# Mutations in an antibody Fv against a halobacterial FaeA-like protein

The Fv covers a largely helical surface of the FaeA-like protein from Halobacteria, where acidic and polar side chains lie alongside a small hydrophobic patch. All structures and binding effects described here come from computation and would have to be confirmed by experiment.

Target sequence: MPDDRDEESGKFTQQYQSEAFLEAVSSINNATTSRIADEVGCSYDLAYRRLKSLEEEDEIKREEVGGSFVWMI

Starting Fv: VH: EVQLVQSGAEVKKPGESLKISCKGSGYTLPVNWIGWVRQMPGKGLEWMGIILIENSIIRYSPSFQGQVTISADKSITTAYLQWSSLKASDTAMYYCARRQNITALAYWGQGTLVTVSS VL: DIVMTQTPLSSPVTLGQPASISCRSSQSLVHSAGLTYLSWLQQRPGQPPRLLIYDASNRFSGVPDRFSGSGAGTDFTLKISRVEAEDVGVYYCMQGRRGRFTFGGGTKVEIK

Binder residues are marked HC (heavy chain) or LC (light chain), and residues with neither prefix belong to the target. Numbering is sequential along each chain, not by an antibody scheme. Each step mutates the reference, meaning the best design so far, and is compared with it.

(1) HC L29->S replaces a CDR-H1 leucine that rests against target E23. On the prediction, this mutation is a gain for binding, and the variant becomes the reference. Serine keeps the contact with E23 and adds a hydrogen bond to it. A small hydroxyl side chain probably suits this acidic neighbour better than a hydrocarbon does.

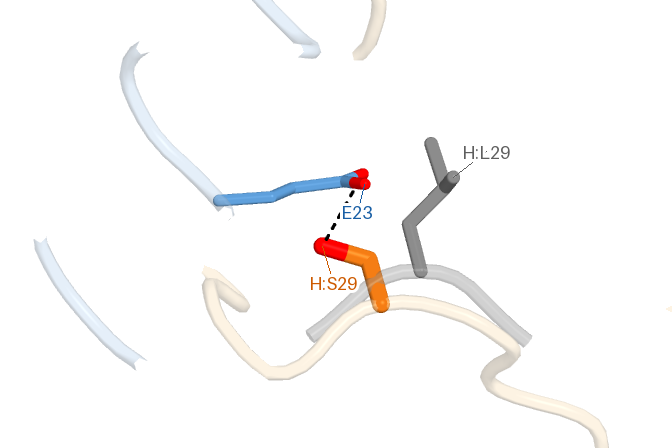
HC L29->S beside target E23, with the old side chain in gray, the new one in orange and the target in blue. Here and below, any dashes link polar atoms that lie close in one sampled model; the text goes by what most predictions agree on, which may be fewer bonds.

(2) HC R99->N/N101->Y alters CDR-H3, where the arginine forms a salt bridge with target E59 and the asparagine backbone hydrogen-bonds to E19. With the reference as the baseline, the pair sharply lowers predicted affinity and is dropped. Neither new residue can be placed reliably. Loss of the salt bridge is a plausible cause, although this step cannot separate the mutations.

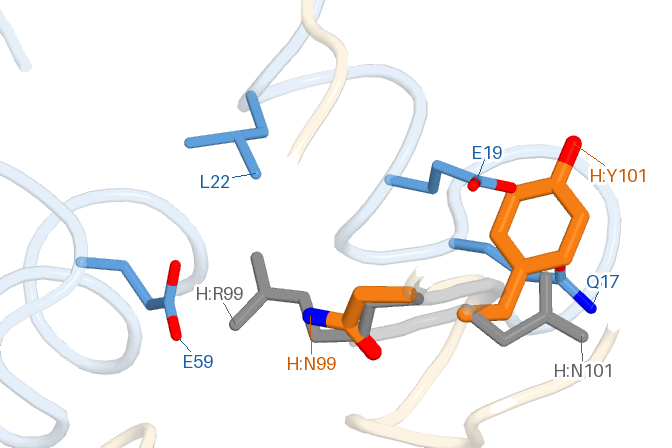
HC R99->N/N101->Y laid onto the reference pose, with target Q17, E19, L22 and E59.

(3) HC V31->I/LC R98->N changes both chains. The CDR-H1 valine lies against target L22 and E23. The CDR-L3 arginine pairs with D58, hydrogen-bonds to the E56 backbone, and meets E57 through packing and its own backbone. The modeled complex suggests that the mutations greatly loosen binding, and neither is kept. The variant's pose is uncertain, so crowding by isoleucine and loss of positive charge both remain possible explanations.

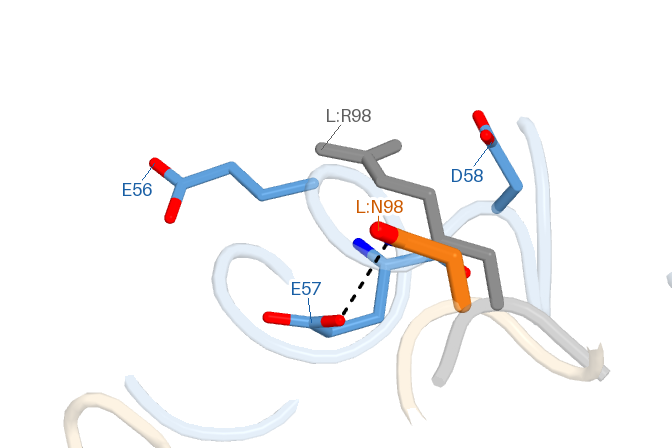
LC R98->N with target E56, E57 and D58.

(4) HC R99->G/LC R97->H replaces the CDR-H3 arginine paired with target E59 and a CDR-L3 arginine that lies along E57 in a salt bridge. The computed call is that binding is far down, so the reference stands. No dependable arrangement of the complex emerges. Glycine and a mostly neutral histidine would both leave glutamates less well compensated, but their shares of the loss are unknown.

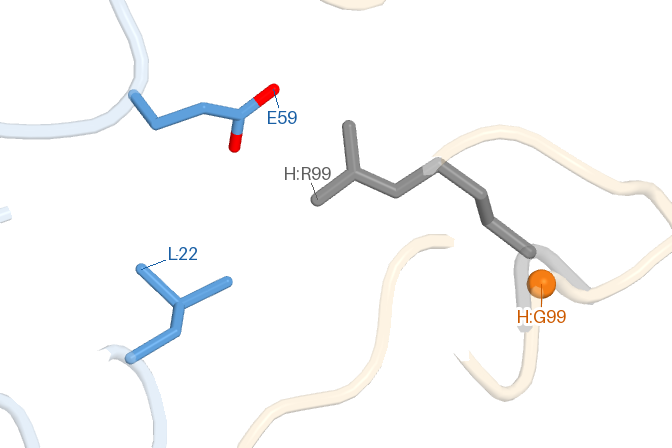
HC R99->G laid onto the reference pose, with target L22 and E59.

(5) HC W33->Y exchanges a CDR-H1 tryptophan that only grazes target E59. The variant's predicted grip on the target is far looser than before, and it is set aside. Tyrosine cannot be positioned with confidence, and the slight original contact does not explain the loss. The larger indole ring may support the surrounding binder loops.

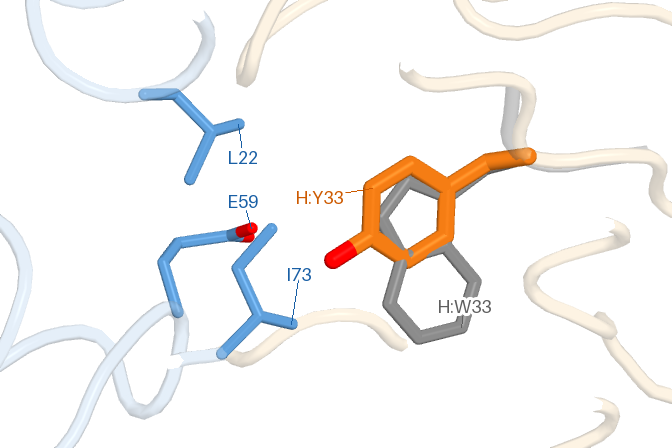
HC W33->Y laid onto the reference pose, with target L22, E59 and I73.

(6) HC P30->K/N101->Y replaces a CDR-H1 proline touching target E23 and the CDR-H3 asparagine whose backbone bonds to E19. With both in place, the target is predicted to be engaged better, and this variant becomes the reference. Lysine stays against E23 and adds a backbone hydrogen bond to it, while the tyrosine backbone bonds to Q15 as well as E19. Proline lacks an amide hydrogen, so replacing it may supply a missing donor, but neither mutation can be credited alone. The tolerance of tyrosine here points toward HC R99->N as the problem in step 2.

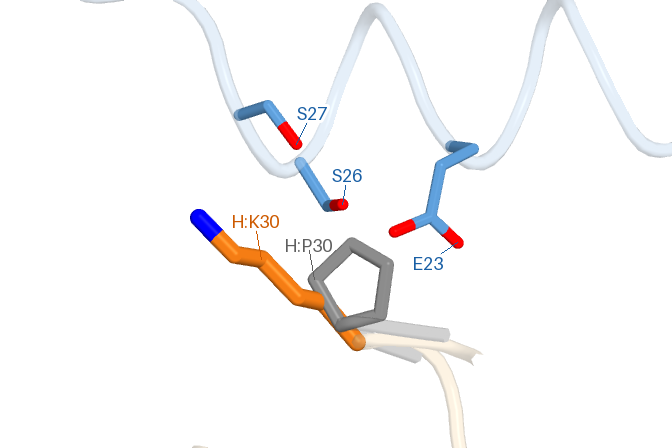
HC P30->K with target E23, S26 and S27.

(7) HC W33->Y recurs in the updated reference, where the tryptophan still makes only marginal contact with target E59. As modeled, it is a large loss for binding and is not retained. The pose is again unresolved. The repeat suggests that a smaller aromatic ring cannot fill the tryptophan's role in either background.

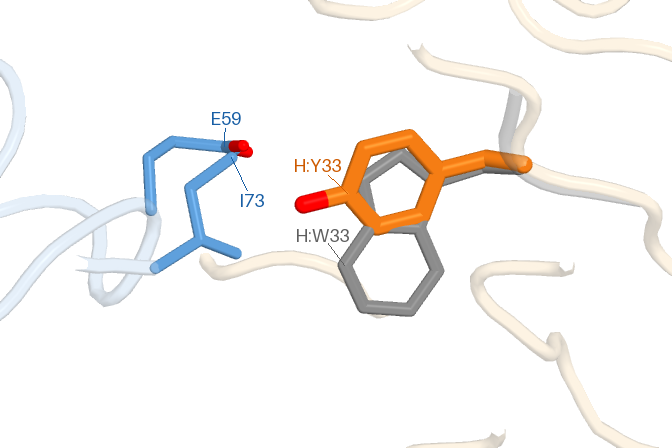
HC W33->Y laid onto the reference pose, with target E59 and I73.

(8) LC D55->Y replaces a CDR-L2 aspartate that contacts target K11 and Q15, with a backbone hydrogen bond to K11. Relative to the reference, it lowers computed affinity, and aspartate stays. Tyrosine finds no lasting partner, HC I102 loses contact with E19, and LC L35 loses contact with Q15. A new salt bridge from HC R59 to E59 and hydrogen bonds from LC H31 to E57 and LC S32 to E56 do not compensate. A short acidic side chain probably fits better beside the target's lysine.

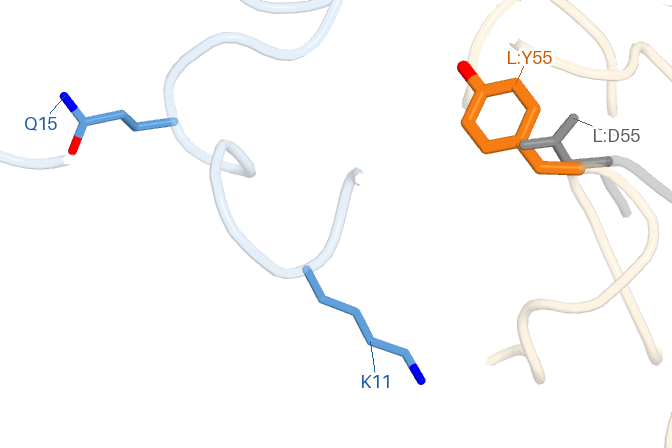
LC D55->Y with target K11 and Q15.

(9) LC R98->L changes a CDR-L3 arginine that, in this reference, leans on target E57 and bonds to it through the binder backbone. The model suggests that leucine loosens binding greatly, and it is discarded. Its contacts cannot be assigned reliably. An uncharged, hydrophobic side chain is probably a poor match for the acidic run from E56 to E59.

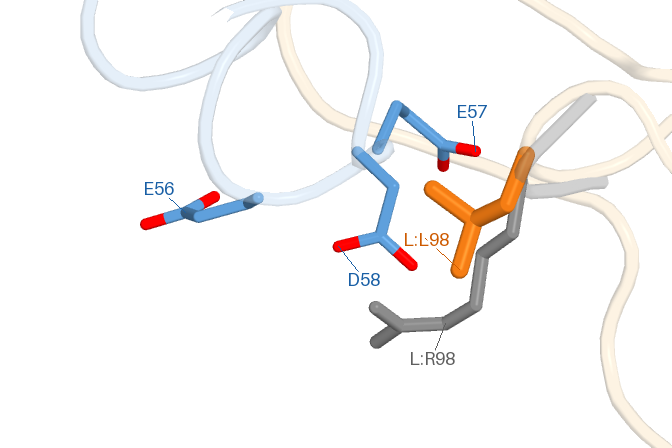
LC R98->L laid onto the reference pose, with target E56, E57 and D58.

(10) LC R98->N puts a neutral polar residue in place of the same arginine next to target E57. Here the prediction is that binding is steeply down, leaving the reference unchanged. No trustworthy pose results. Polarity apparently cannot substitute for arginine's charge or length, and this mutation could by itself account for the loss in step 3.

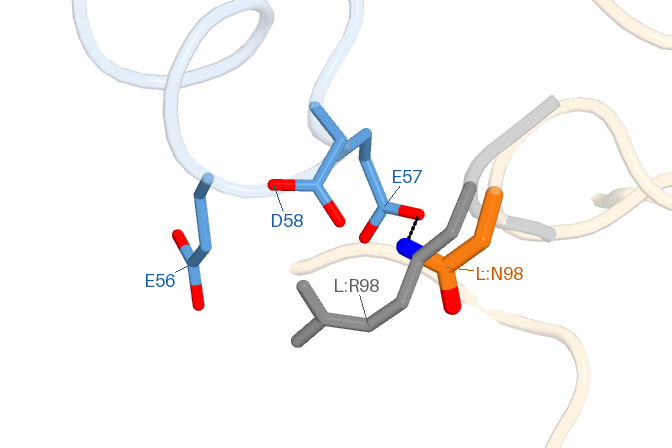
LC R98->N beside target E56, E57 and D58.

(11) LC H31->D replaces a CDR-L1 histidine that hydrogen-bonds to the side chain and backbone of target S53 and sits against S53 and E57. The variant's modeled grip is tighter than before, and it becomes the reference. Aspartate gives up those bonds and brings a like charge close to E57, while neighbouring LC S32 gains a hydrogen bond to E56. A small adjustment of the loop may outweigh the repulsion, but the aspartate's own contacts do not explain the gain.

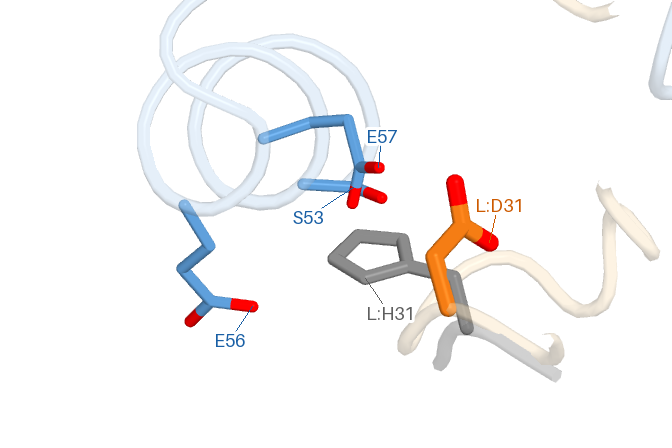
LC H31->D with target S53, E56 and E57.

(12) LC R97->H, now alone, replaces the CDR-L3 arginine that lies along target E57 and forms a salt bridge with it. With histidine in place, predicted engagement is far worse than by the reference, so arginine is kept. Histidine still touches E57 and hydrogen-bonds to it, and LC R98 gains a salt bridge with D58. Neither appears to make up for the lost charge pairing at E57.

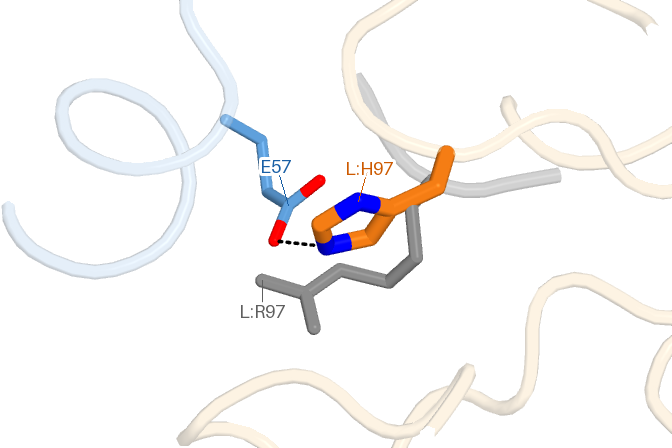
LC R97->H with target E57.

(13) LC R98->N is repeated in the reference carrying LC D31, where the arginine retains its packing and backbone hydrogen bond with target E57. By computation it is a major loss for binding and is not adopted. Asparagine preserves those interactions and adds a hydrogen bond to the E57 backbone, so direct contacts do not account for the result. Longer-range attraction between arginine and the acidic surface would fit both the leucine and asparagine outcomes.

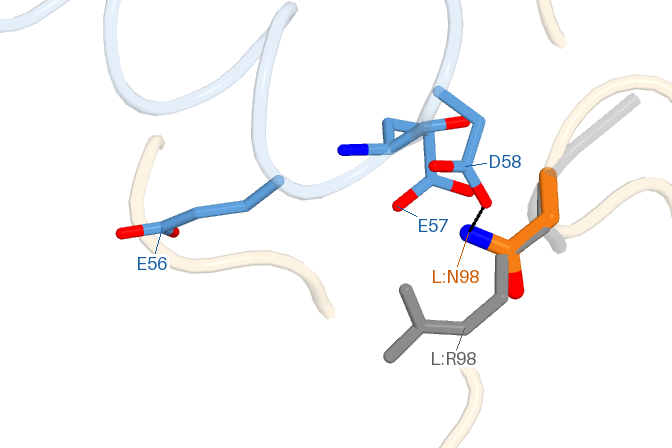
LC R98->N near target E56, E57 and D58.

(14) LC D31->Y replaces the CDR-L1 aspartate lying near the negative charge of target E57. Against the reference, it strongly lowers expected affinity, and aspartate remains. Tyrosine lies across E56 and E57 and bonds to the E56 backbone. LC R98 gains a salt bridge with D58, but LC R97 loses its packing against E57. The bulky ring may therefore make its contacts at the expense of a more valuable one.

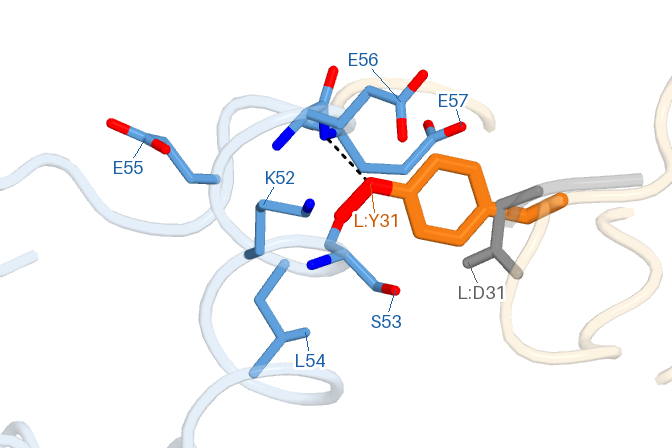
LC D31->Y with the target stretch from K52 to E57.

(15) HC L52->N/LC D31->G replaces a CDR-H2 leucine that brushes target I73 and the CDR-L1 aspartate near E57. The modeled complex indicates much looser binding, and the pair is dropped. Asparagine and glycine only skim I73 and E57, respectively, and the Fv shifts on the target. HC V31 and HC I57 come away from I73, and HC K30 loses its backbone bond to E23. Added polarity at the hydrophobic patch or a more flexible light-chain loop could each be responsible.

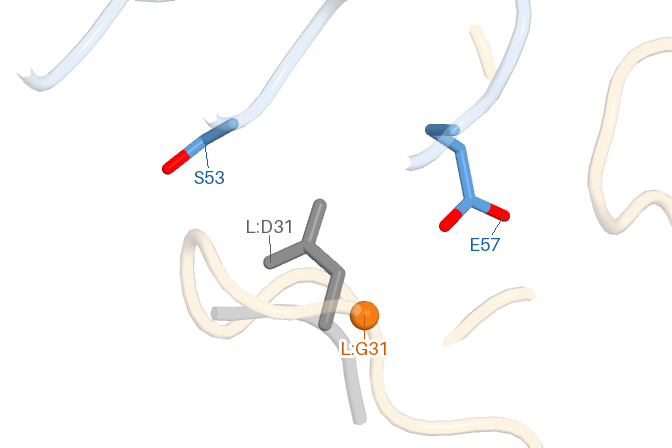
LC D31->G with target S53 and E57.

(16) HC T103->V changes a CDR-H3 threonine that hydrogen-bonds to target Q15. The computed call is that binding is down, so threonine is retained. Valine makes no persistent contact with the target. Because it has nearly the same shape as threonine but lacks the hydroxyl, the missing hydrogen bond is the likely cause.

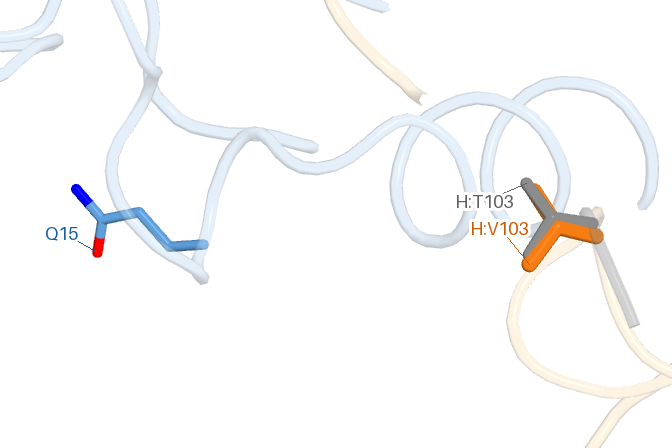
HC T103->V with target Q15.

(17) LC Y54->S shortens a framework tyrosine resting against target Q15. The variant's predicted grip is about as tight as before, and the reference is unchanged. Serine hydrogen-bonds to Q15 and LC N58 gains contact with F12, while HC I102 loses contact with E19 and E59. These changes may roughly cancel.

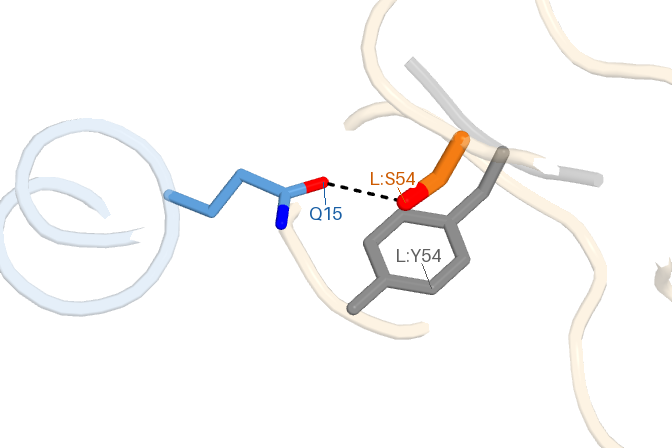
LC Y54->S with target Q15.

(18) HC K30->H replaces the CDR-H1 lysine that touches target S27 and bonds through its backbone to E23. With histidine in place, the target is predicted to be engaged about as well as by the reference, which keeps its lysine. Histidine preserves the backbone bond, and its side chain contacts and hydrogen-bonds to E23. The shared backbone interaction may matter more here than a positive charge.

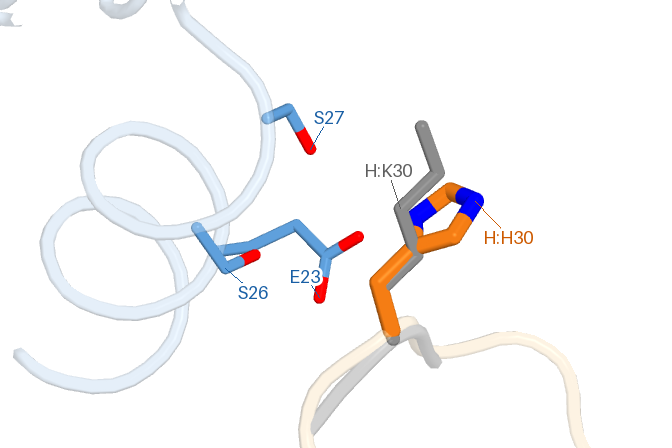
HC K30->H with target E23, S26 and S27.

The best design overall is the reference from step 11, carrying HC L29->S/P30->K/N101->Y and LC H31->D. It is predicted to bind far better than the starting Fv, with moderate confidence in the modeled interface.

Final Fv: VH: EVQLVQSGAEVKKPGESLKISCKGSGYTSKVNWIGWVRQMPGKGLEWMGIILIENSIIRYSPSFQGQVTISADKSITTAYLQWSSLKASDTAMYYCARRQYITALAYWGQGTLVTVSS VL: DIVMTQTPLSSPVTLGQPASISCRSSQSLVDSAGLTYLSWLQQRPGQPPRLLIYDASNRFSGVPDRFSGSGAGTDFTLKISRVEAEDVGVYYCMQGRRGRFTFGGGTKVEIK

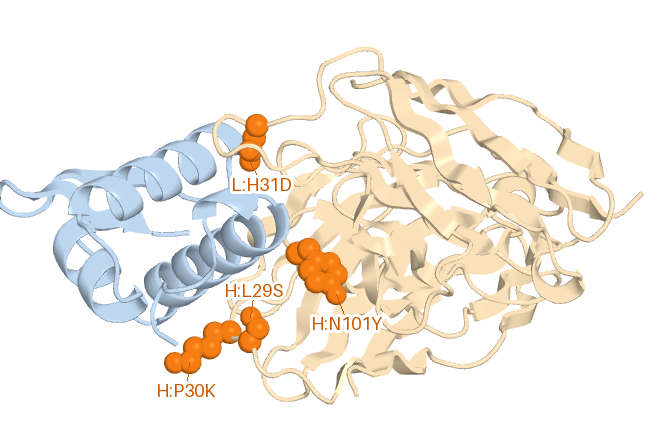
The whole final complex, with the target in pale blue, the binder in pale orange and side chains that differ from the start as orange spheres.

Against this target, the predictions favor arginines facing the acidic run from E56 to E59. LC R97 pairs with E57 and LC R98 lies alongside it. HC R99 pairs with E59 and also appears important, although it is only mutated in combination. The preference for positive charge is local: nearby LC position 31 does better with aspartate than with histidine or tyrosine, and LC D55 is preferred to tyrosine beside K11.

Along the helix bearing Q15, E19 and E23, the predictions favor hydrogen bonding, with small hydroxyl side chains at HC positions 29 and 103 and backbone bonds from HC positions 30 and 101. Lysine and histidine serve about equally at HC position 30. Aliphatic HC V31, HC I57 and HC I102 cover the patch formed by L22 and I73, though their individual contributions are not isolated.

The changes the models disfavor are removing the CDR3 arginines, placing a bulky tyrosine at LC position 31 or 55, deleting the hydroxyl of HC T103, and exchanging HC W33 for tyrosine, even though that tryptophan scarcely reaches the target.